Designing a minibinder against UPF0125 protein ENK40_05080

This site asks a binder to cover exposed nonpolar side chains while accommodating the charged ones among them. It lies on UPF0125 protein ENK40_05080 from Gammaproteobacteria and spans strands of mixed charge, a largely hydrophobic loop and an arginine-rich helix.

Target sequence: MADKIHVEVAYAREDRQKIIGLEVEEGTTLEQAILQSGILDDFPEIDLSKNKVGIFGKISKRDAVLRENDRVEIYRPLIADPKASRRKRAEKKSRTSEAAETTN

Starting 85-residue minibinder: GGYSPNEERFLQQAIDVLSEKEPGYMPRLLSIEEGDDEDEDGNLYYKAIVLFSPKKDPRDVKIDLYLITVDKNYNVSATKIRRLQ

Predicted structure:
């Protein structure tokens, strides 16, 4: 007798957010729950080879086995390195200042 | 893969600050992207979609849009922009 567990799958953009609750069989993996939830139909930009996924804020492997009341979270790619951002912006500011000087 | 060491440090700083915004909730960054502008003080701005999950009742979930600010000394602060869900 296969028991069912309750899980959720969550994804959000600024303009649209979804948390989908579903029942899955015990032994269901993180990736299987994502596929069964239908969330990929709602957000076709999701690519599990690129988007990191996790359970309750911890990045997890796609084959991790879910437990009762787990929430699978699909993360958007992180593009945030403050030191690299400052270096890039300082270089851009220098080029703009040089261009202004040469117009004189 | 994972994030680089610099990204991991920044993500942890953001999580630590966000944890103080909603006591009793665990924050998770669903996304974080660099904003378009820096101010004249050299602050960096990131827009973050944060899922707050209560430790005891996962049904009471909040999804908020936050502004994450990084100053010249790499101090991190967070300001709620608005509730998304």
């Amino acid at each position: 007798m296969a028991d069912k567990i309750h899980v959720e799958v969550a994804y959000a953009r600024e303009d649209r957010q979804k948390i989908i609750g579903l029942e899955v069989e015990e032994g269901t993996t993180l990736e299987q729950a994502i596929l069964q939830s239908g969330i990929l139909d709602d957000f076709p930009e999701i690519d599990l080879s690129k988007n990191k996924v996790g359970i309750f804020g911890k990045i997890s492997k796609r084959d991790a086995v879910l437990r009762e009341n787990d929430r699978v979270e699909i993360y958007r790619p992180l593009i945030a390195d403050p030191k690299a951002s400052r270096r890039k912006r300082a270089e851009k500011k220098s080029r703009t200042s040089e261009a202004a000087e040469t117009t004189n | 893969g994972g994030y680089s060491p610099n990204e991991e440090r920044f993500l942890q700083q953001a999580i630590d600050v966000l944890s103080e915004k909603e006591p009793g909730y665990m924050p998770r960054l669903l996304s974080i992207e660099e904003g378009d502008d820096e101010d004249e003080d050299g602050n960096l701005y990131y827009k973050a979609i944060v899922l707050f999950s209560p430790k005891k009742d996962p049904r009471d979930v909040k999804i908020d849009l936050y502004l994450i600010t990084v100053d010249k000394n790499y101090n991190v602060s967070a300001t709620k922009i608005r509730r998304l869900q």

All structures here are computed, and each verdict rests on a predicted interface, with no affinity measured. Mutations are always in the binder, and each design is made from and compared with the incumbent, the best so far.

The first design puts valine in place of Leu44, which rests against target Pro82, Ser85 and Arg86, and histidine in place of Asp71, whose backbone bonds to that arginine. Predicted binding is unchanged, and the starting design stays. Val44 reaches only target Arg86, while His71 keeps the hydrogen bond, presumably because the backbone supplies it.

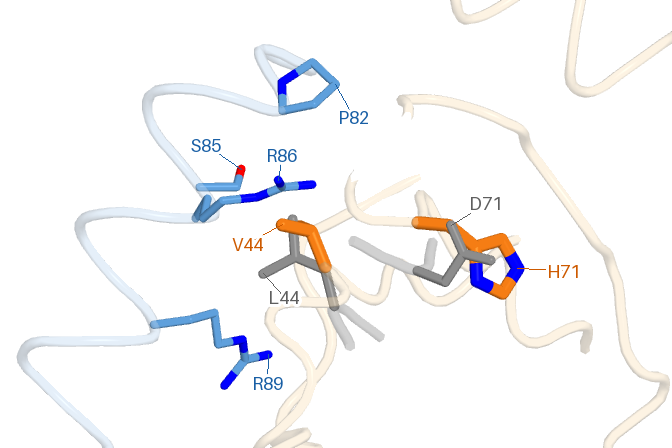
Valine in place of Leu44 and histidine in place of Asp71, old side chains gray and new orange, with target Pro82, Ser85, Arg86 and Arg89 in blue. Only one of the repeated predictions is pictured each time, with dashes for its possible hydrogen bonds; the discussion ignores those that don't recur across predictions.

Next come asparagine in place of Leu51, which grazes target Ala10, Arg71 and Glu73, and aspartate in place of Pro58, whose backbone bonds to target Arg71. Predicted binding is greatly reduced. No reliable complex emerges, so contacts cannot show which mutation is responsible.

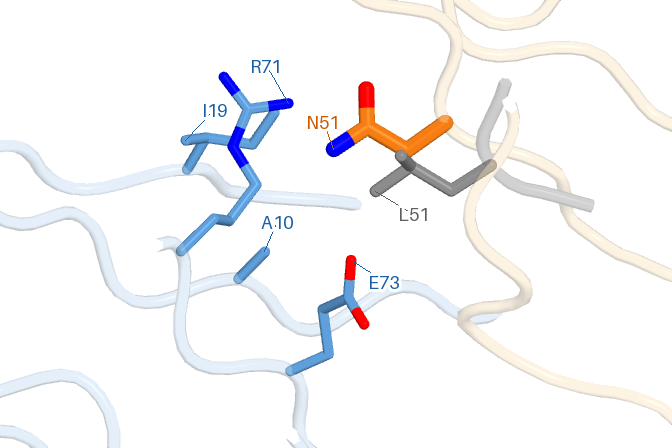
Asparagine in place of Leu51, near target Ala10, Ile19, Arg71 and Glu73.

Valine in place of Ile32, a strand residue against target Leu78 and Ala80, is paired with lysine in place of Pro58, the loop partner of target Arg71. Predicted binding improves, making this the incumbent. Val32 forms backbone hydrogen bonds with target Pro77 and Ile79, while Lys58 only brushes target Phe56. Closer strand pairing may help, though neither mutation is tested alone.

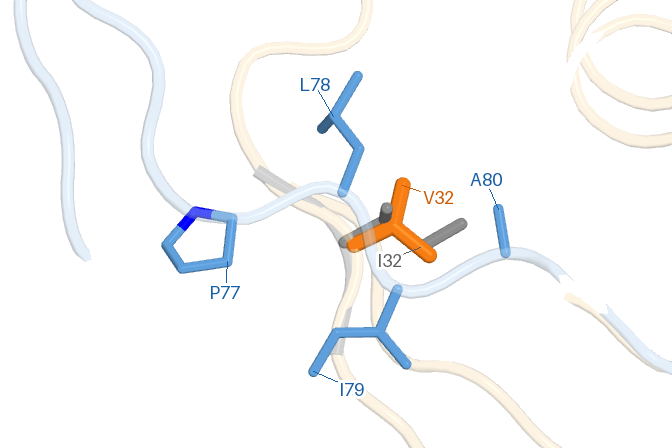
Valine in place of Ile32, beside target Pro77, Leu78, Ile79 and Ala80.

Another design has tyrosine in place of both Asn6, lightly touching target Ala80, Asp81 and Lys83, and Ile63, seated on target Ala12, Gln17 and Ile19. The result is sharply reduced predicted binding. Tyr6 meets target Lys83, but Tyr63 loses target Ile19, suggesting that the ring fits this strand surface poorly.

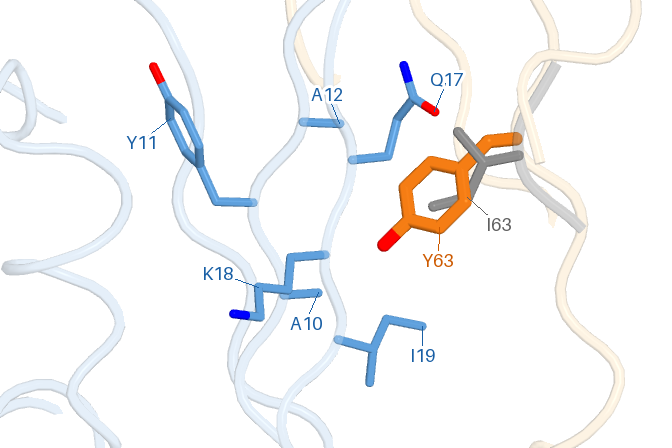
Tyrosine in place of Ile63, near target Ala12, Gln17 and Ile19.

Target Arg86 has a salt bridge with binder Asp39 and a hydrogen bond to the backbone of binder Asp71. With threonine in place of Asp39 and leucine in place of Asp71, predicted binding is reduced. Both links disappear, probably leaving the arginine less well compensated.

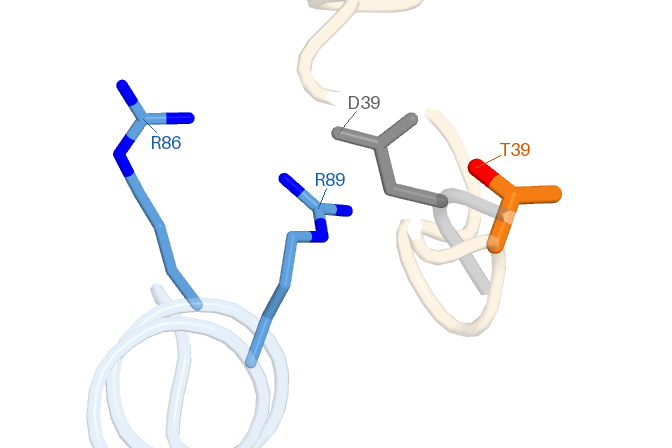
Threonine in place of Asp39, with target Arg86 and Arg89.

Isoleucine goes in place of Tyr46, which contacts target Ile79 and hydrogen-bonds to target Ser85, and valine in place of Gln85, which skims target Gln17, Lys18 and Ile19. This reduces predicted binding. Ile46 now meets target Ala80 and Val85 meets target Gln17, perhaps too little to replace the tyrosine's ring and hydroxyl.

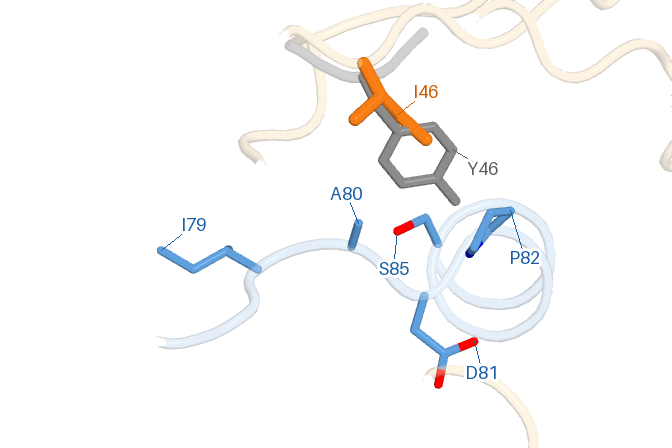
Isoleucine in place of Tyr46, near target Ile79, Ala80, Pro82 and Ser85.

Asparagine in place of Asp16, a helix residue with no lasting target contact, accompanies serine in place of Arg28, which engages target Phe56 but lies near positively charged target Arg71. Predicted binding is improved, and both mutations carry forward. Ser28 hydrogen-bonds to the target's Gly57 backbone and Glu73, while binder Met26 covers target Phe56. Relief of charge repulsion plausibly contributes, although Asn16 may also matter.

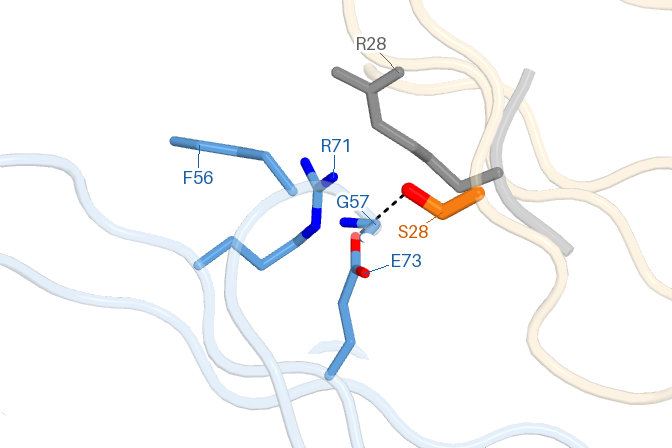
Serine in place of Arg28, with target Phe56, Gly57, Arg71 and Glu73.

The next design takes phenylalanine in place of Leu44, now against target Pro82, Arg86 and Arg89, and glutamate in place of Ile49, which covers target Ala12, Arg13 and Glu14. Predicted binding falls steeply, and the binder cannot be placed with confidence. Repulsion between Glu49 and target Glu14 is one possible cause, and crowding by the ring another.

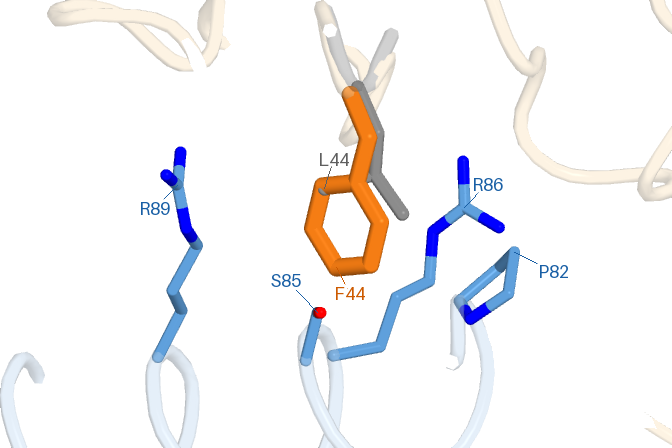
Phenylalanine in place of Leu44, laid onto the earlier design's pose beside target Pro82, Ser85, Arg86 and Arg89.

Tryptophan in place of Ile49, over those same three target residues, comes with asparagine in place of Leu65, which leans on target Glu14. Again predicted binding is greatly reduced. Trp49 additionally reaches target Gln17, but Asn65 disengages and binder Arg82 loses its salt bridge to target Glu14. This patch seems to prefer moderate aliphatic side chains.

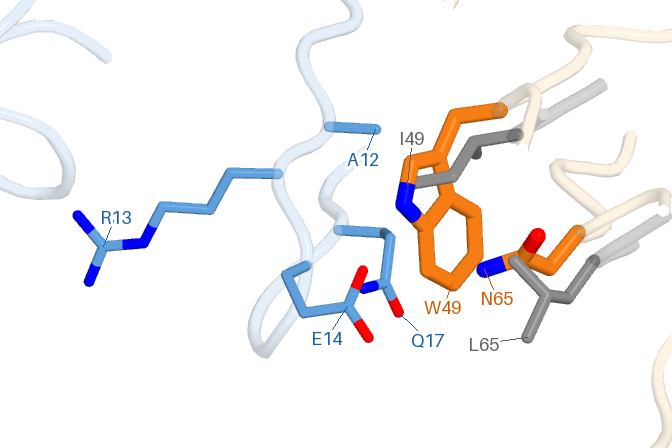
Tryptophan in place of Ile49 and asparagine in place of Leu65, near target Ala12, Arg13, Glu14 and Gln17.

Binder Phe10 covers target Ala80 and Pro82, while binder Glu34 bonds to target Ser85 and pairs with target Arg89. Isoleucine in place of Phe10 and serine in place of Glu34 bring a large reduction in predicted binding. There is no dependable structure to explain it, though the smaller side chains may fall short of their partners.

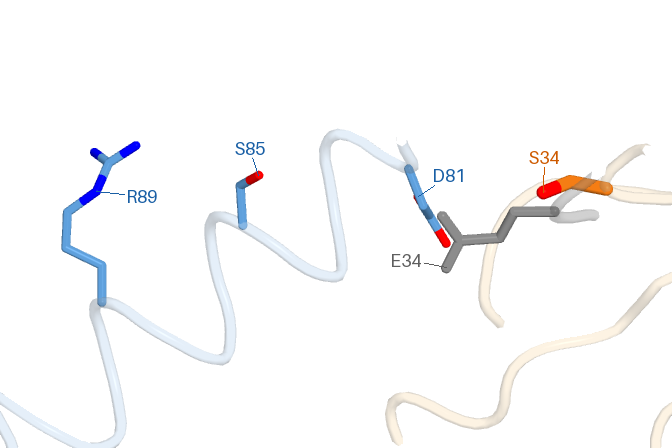
Serine in place of Glu34, with target Asp81, Ser85 and Arg89.

Tyrosine is tried in place of Leu44, against the target helix, with asparagine in place of Leu84, which contacts target Gln17. Predicted binding is reduced. Tyr44 lies along target Ser85, Arg86 and Arg89, and Asn84 loses contact. Either the added bulk or the lost packing could be responsible.

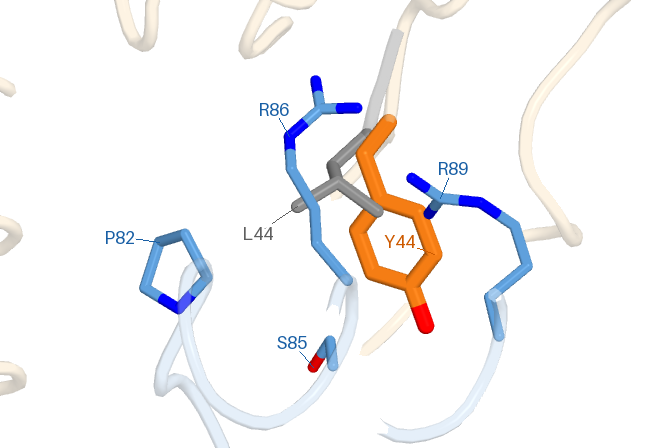
Tyrosine in place of Leu44, beside target Pro82, Ser85, Arg86 and Arg89.

Glutamate in place of Tyr3, which lies on target Lys52, Ile59 and Leu78, joins glutamine in place of Glu34, the partner of target Ser85 and Arg89. Predicted binding holds level, so the incumbent stays. Glu3 retains little contact, and Gln34 keeps the hydrogen bond without the salt bridge. The lost interactions appear dispensable.

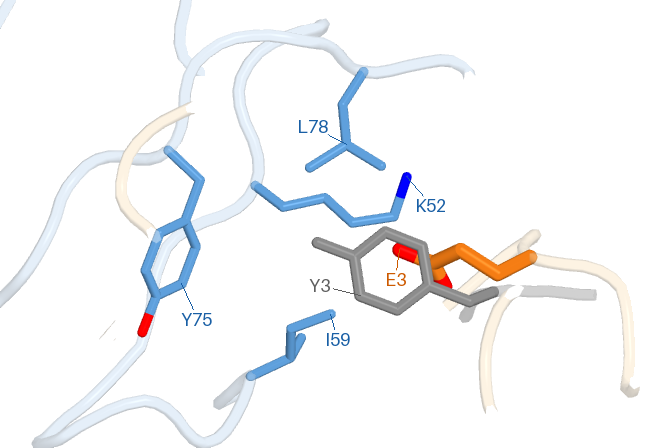
Glutamate in place of Tyr3, near target Lys52, Ile59, Tyr75 and Leu78.

Glutamate then goes in place of Asp37, whose backbone bonds to target Arg89, and lysine in place of Arg82, salt-bridged to target Glu14. There is no appreciable change in predicted binding. Both contacts loosen, but keeping the charges may be enough.

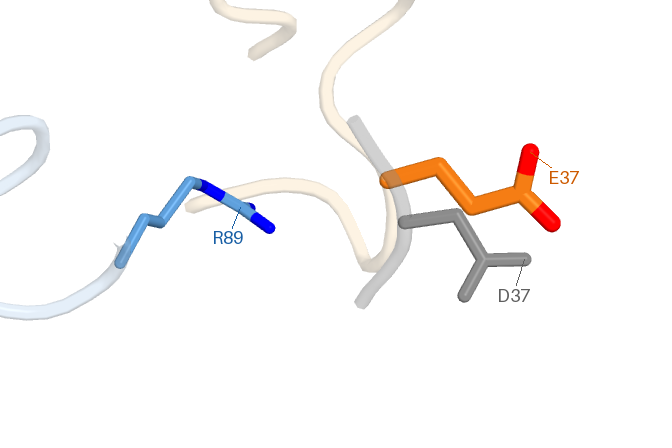
Glutamate in place of Asp37, beside target Arg89.

Tryptophan in place of Gly35, a loop residue without a stable partner, is combined with leucine in place of Val70, which touches target Pro82 and bonds through its backbone to target Arg86. Predicted binding is essentially unchanged. Trp35 finds no partner either, and Leu70 keeps only the proline contact, so the extra bulk apparently adds nothing.

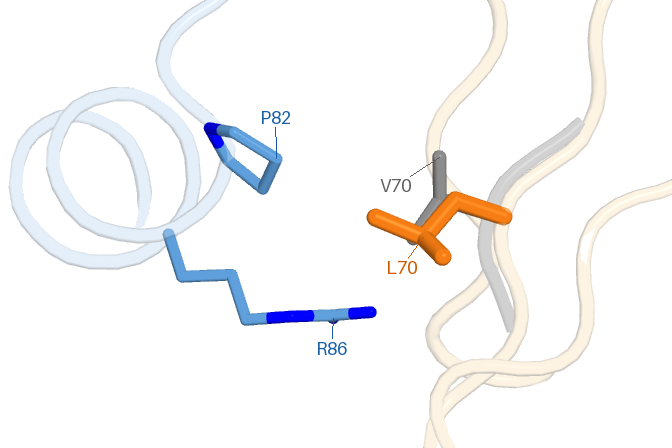
Leucine in place of Val70, with target Pro82 and Arg86.

Aspartate goes in place of both Pro54 and Asn73, neither in sustained contact with the target. Predicted binding improves, and this becomes the incumbent. Neither aspartate engages the target, but binder Lys58 gains contacts with target Phe56 and Arg71, and binder Arg59 with target His6. The effect looks indirect, perhaps through a loop freed from proline's constraint, but the contacts do not settle it.

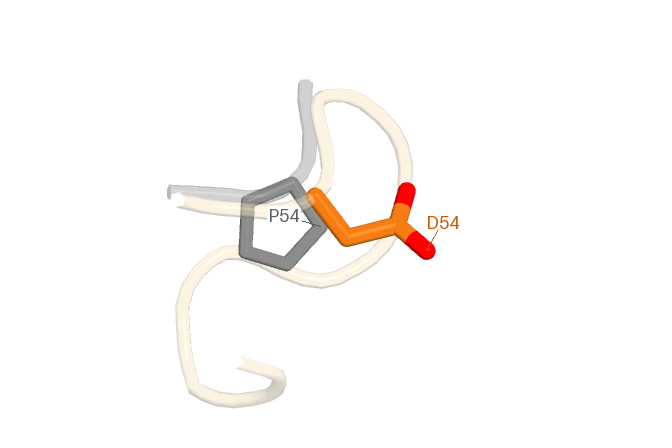
Aspartate in place of Pro54, with no target residue near enough to draw.

Leucine is tried in place of both Glu34, hydrogen-bonded to target Ser85, and Glu38, loosely touching target Arg86 and Arg89. Predicted binding stays about the same, and neither is kept. Both leucines lie against target Arg89, so nonpolar packing may offset the lost polar contacts.

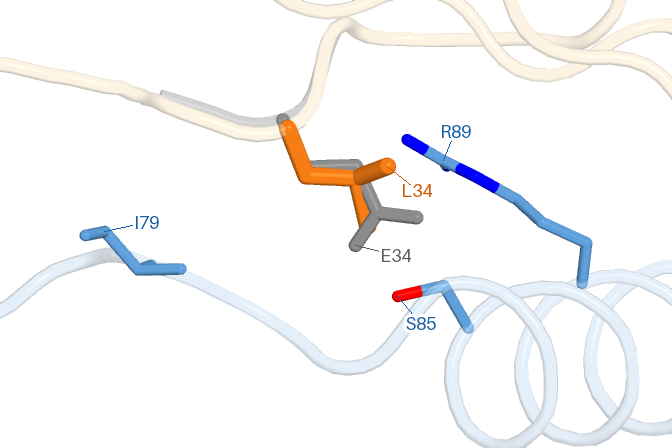
Leucine in place of Glu34, near target Ile79, Ser85 and Arg89.

The best design overall carries Asn16, Ser28, Val32, Asp54, Lys58 and Asp73. Its predicted binding is greatly improved over the start, and its interface is modelled with confidence.

Final sequence: GGYSPNEERFLQQAINVLSEKEPGYMPSLLSVEEGDDEDEDGNLYYKAIVLFSDKKDKRDVKIDLYLITVDKDYNVSATKIRRLQ

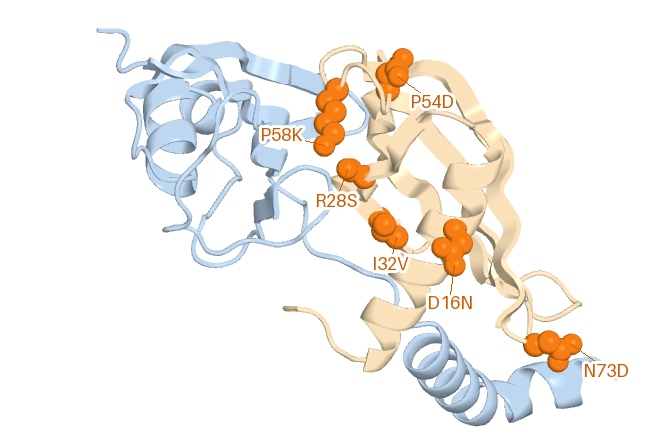
The final complex, target pale blue and binder pale orange, with side chains that differ from the start as orange spheres.

The predictions favor a binder that pairs its Leu30 backbone with target Arg76 and packs on both sides of that link. Binder Phe10, Leu44, Tyr46, Val70 and Tyr74 surround target Pro82, with aromatics apparently preferred at 10 and 46 and aliphatic side chains at 44. Aliphatic Ile49, Leu51, Ile63, Leu65 and Leu84 cover the target's strands and adjoining loop. Near target Arg71, the favored design has a small hydrogen-bonding residue at binder position 28 and lysine at 58, while binder positions 3, 34, 35, 37 and 38 tolerate some variation.

Because every mutation came paired, these preferences remain inferences. On that footing, the predictions argue against large rings at binder positions 44, 49 and 63, an acid facing target Glu14, polar replacements for the leucines over the target's strands, and stripping target Arg86 of its polar partners.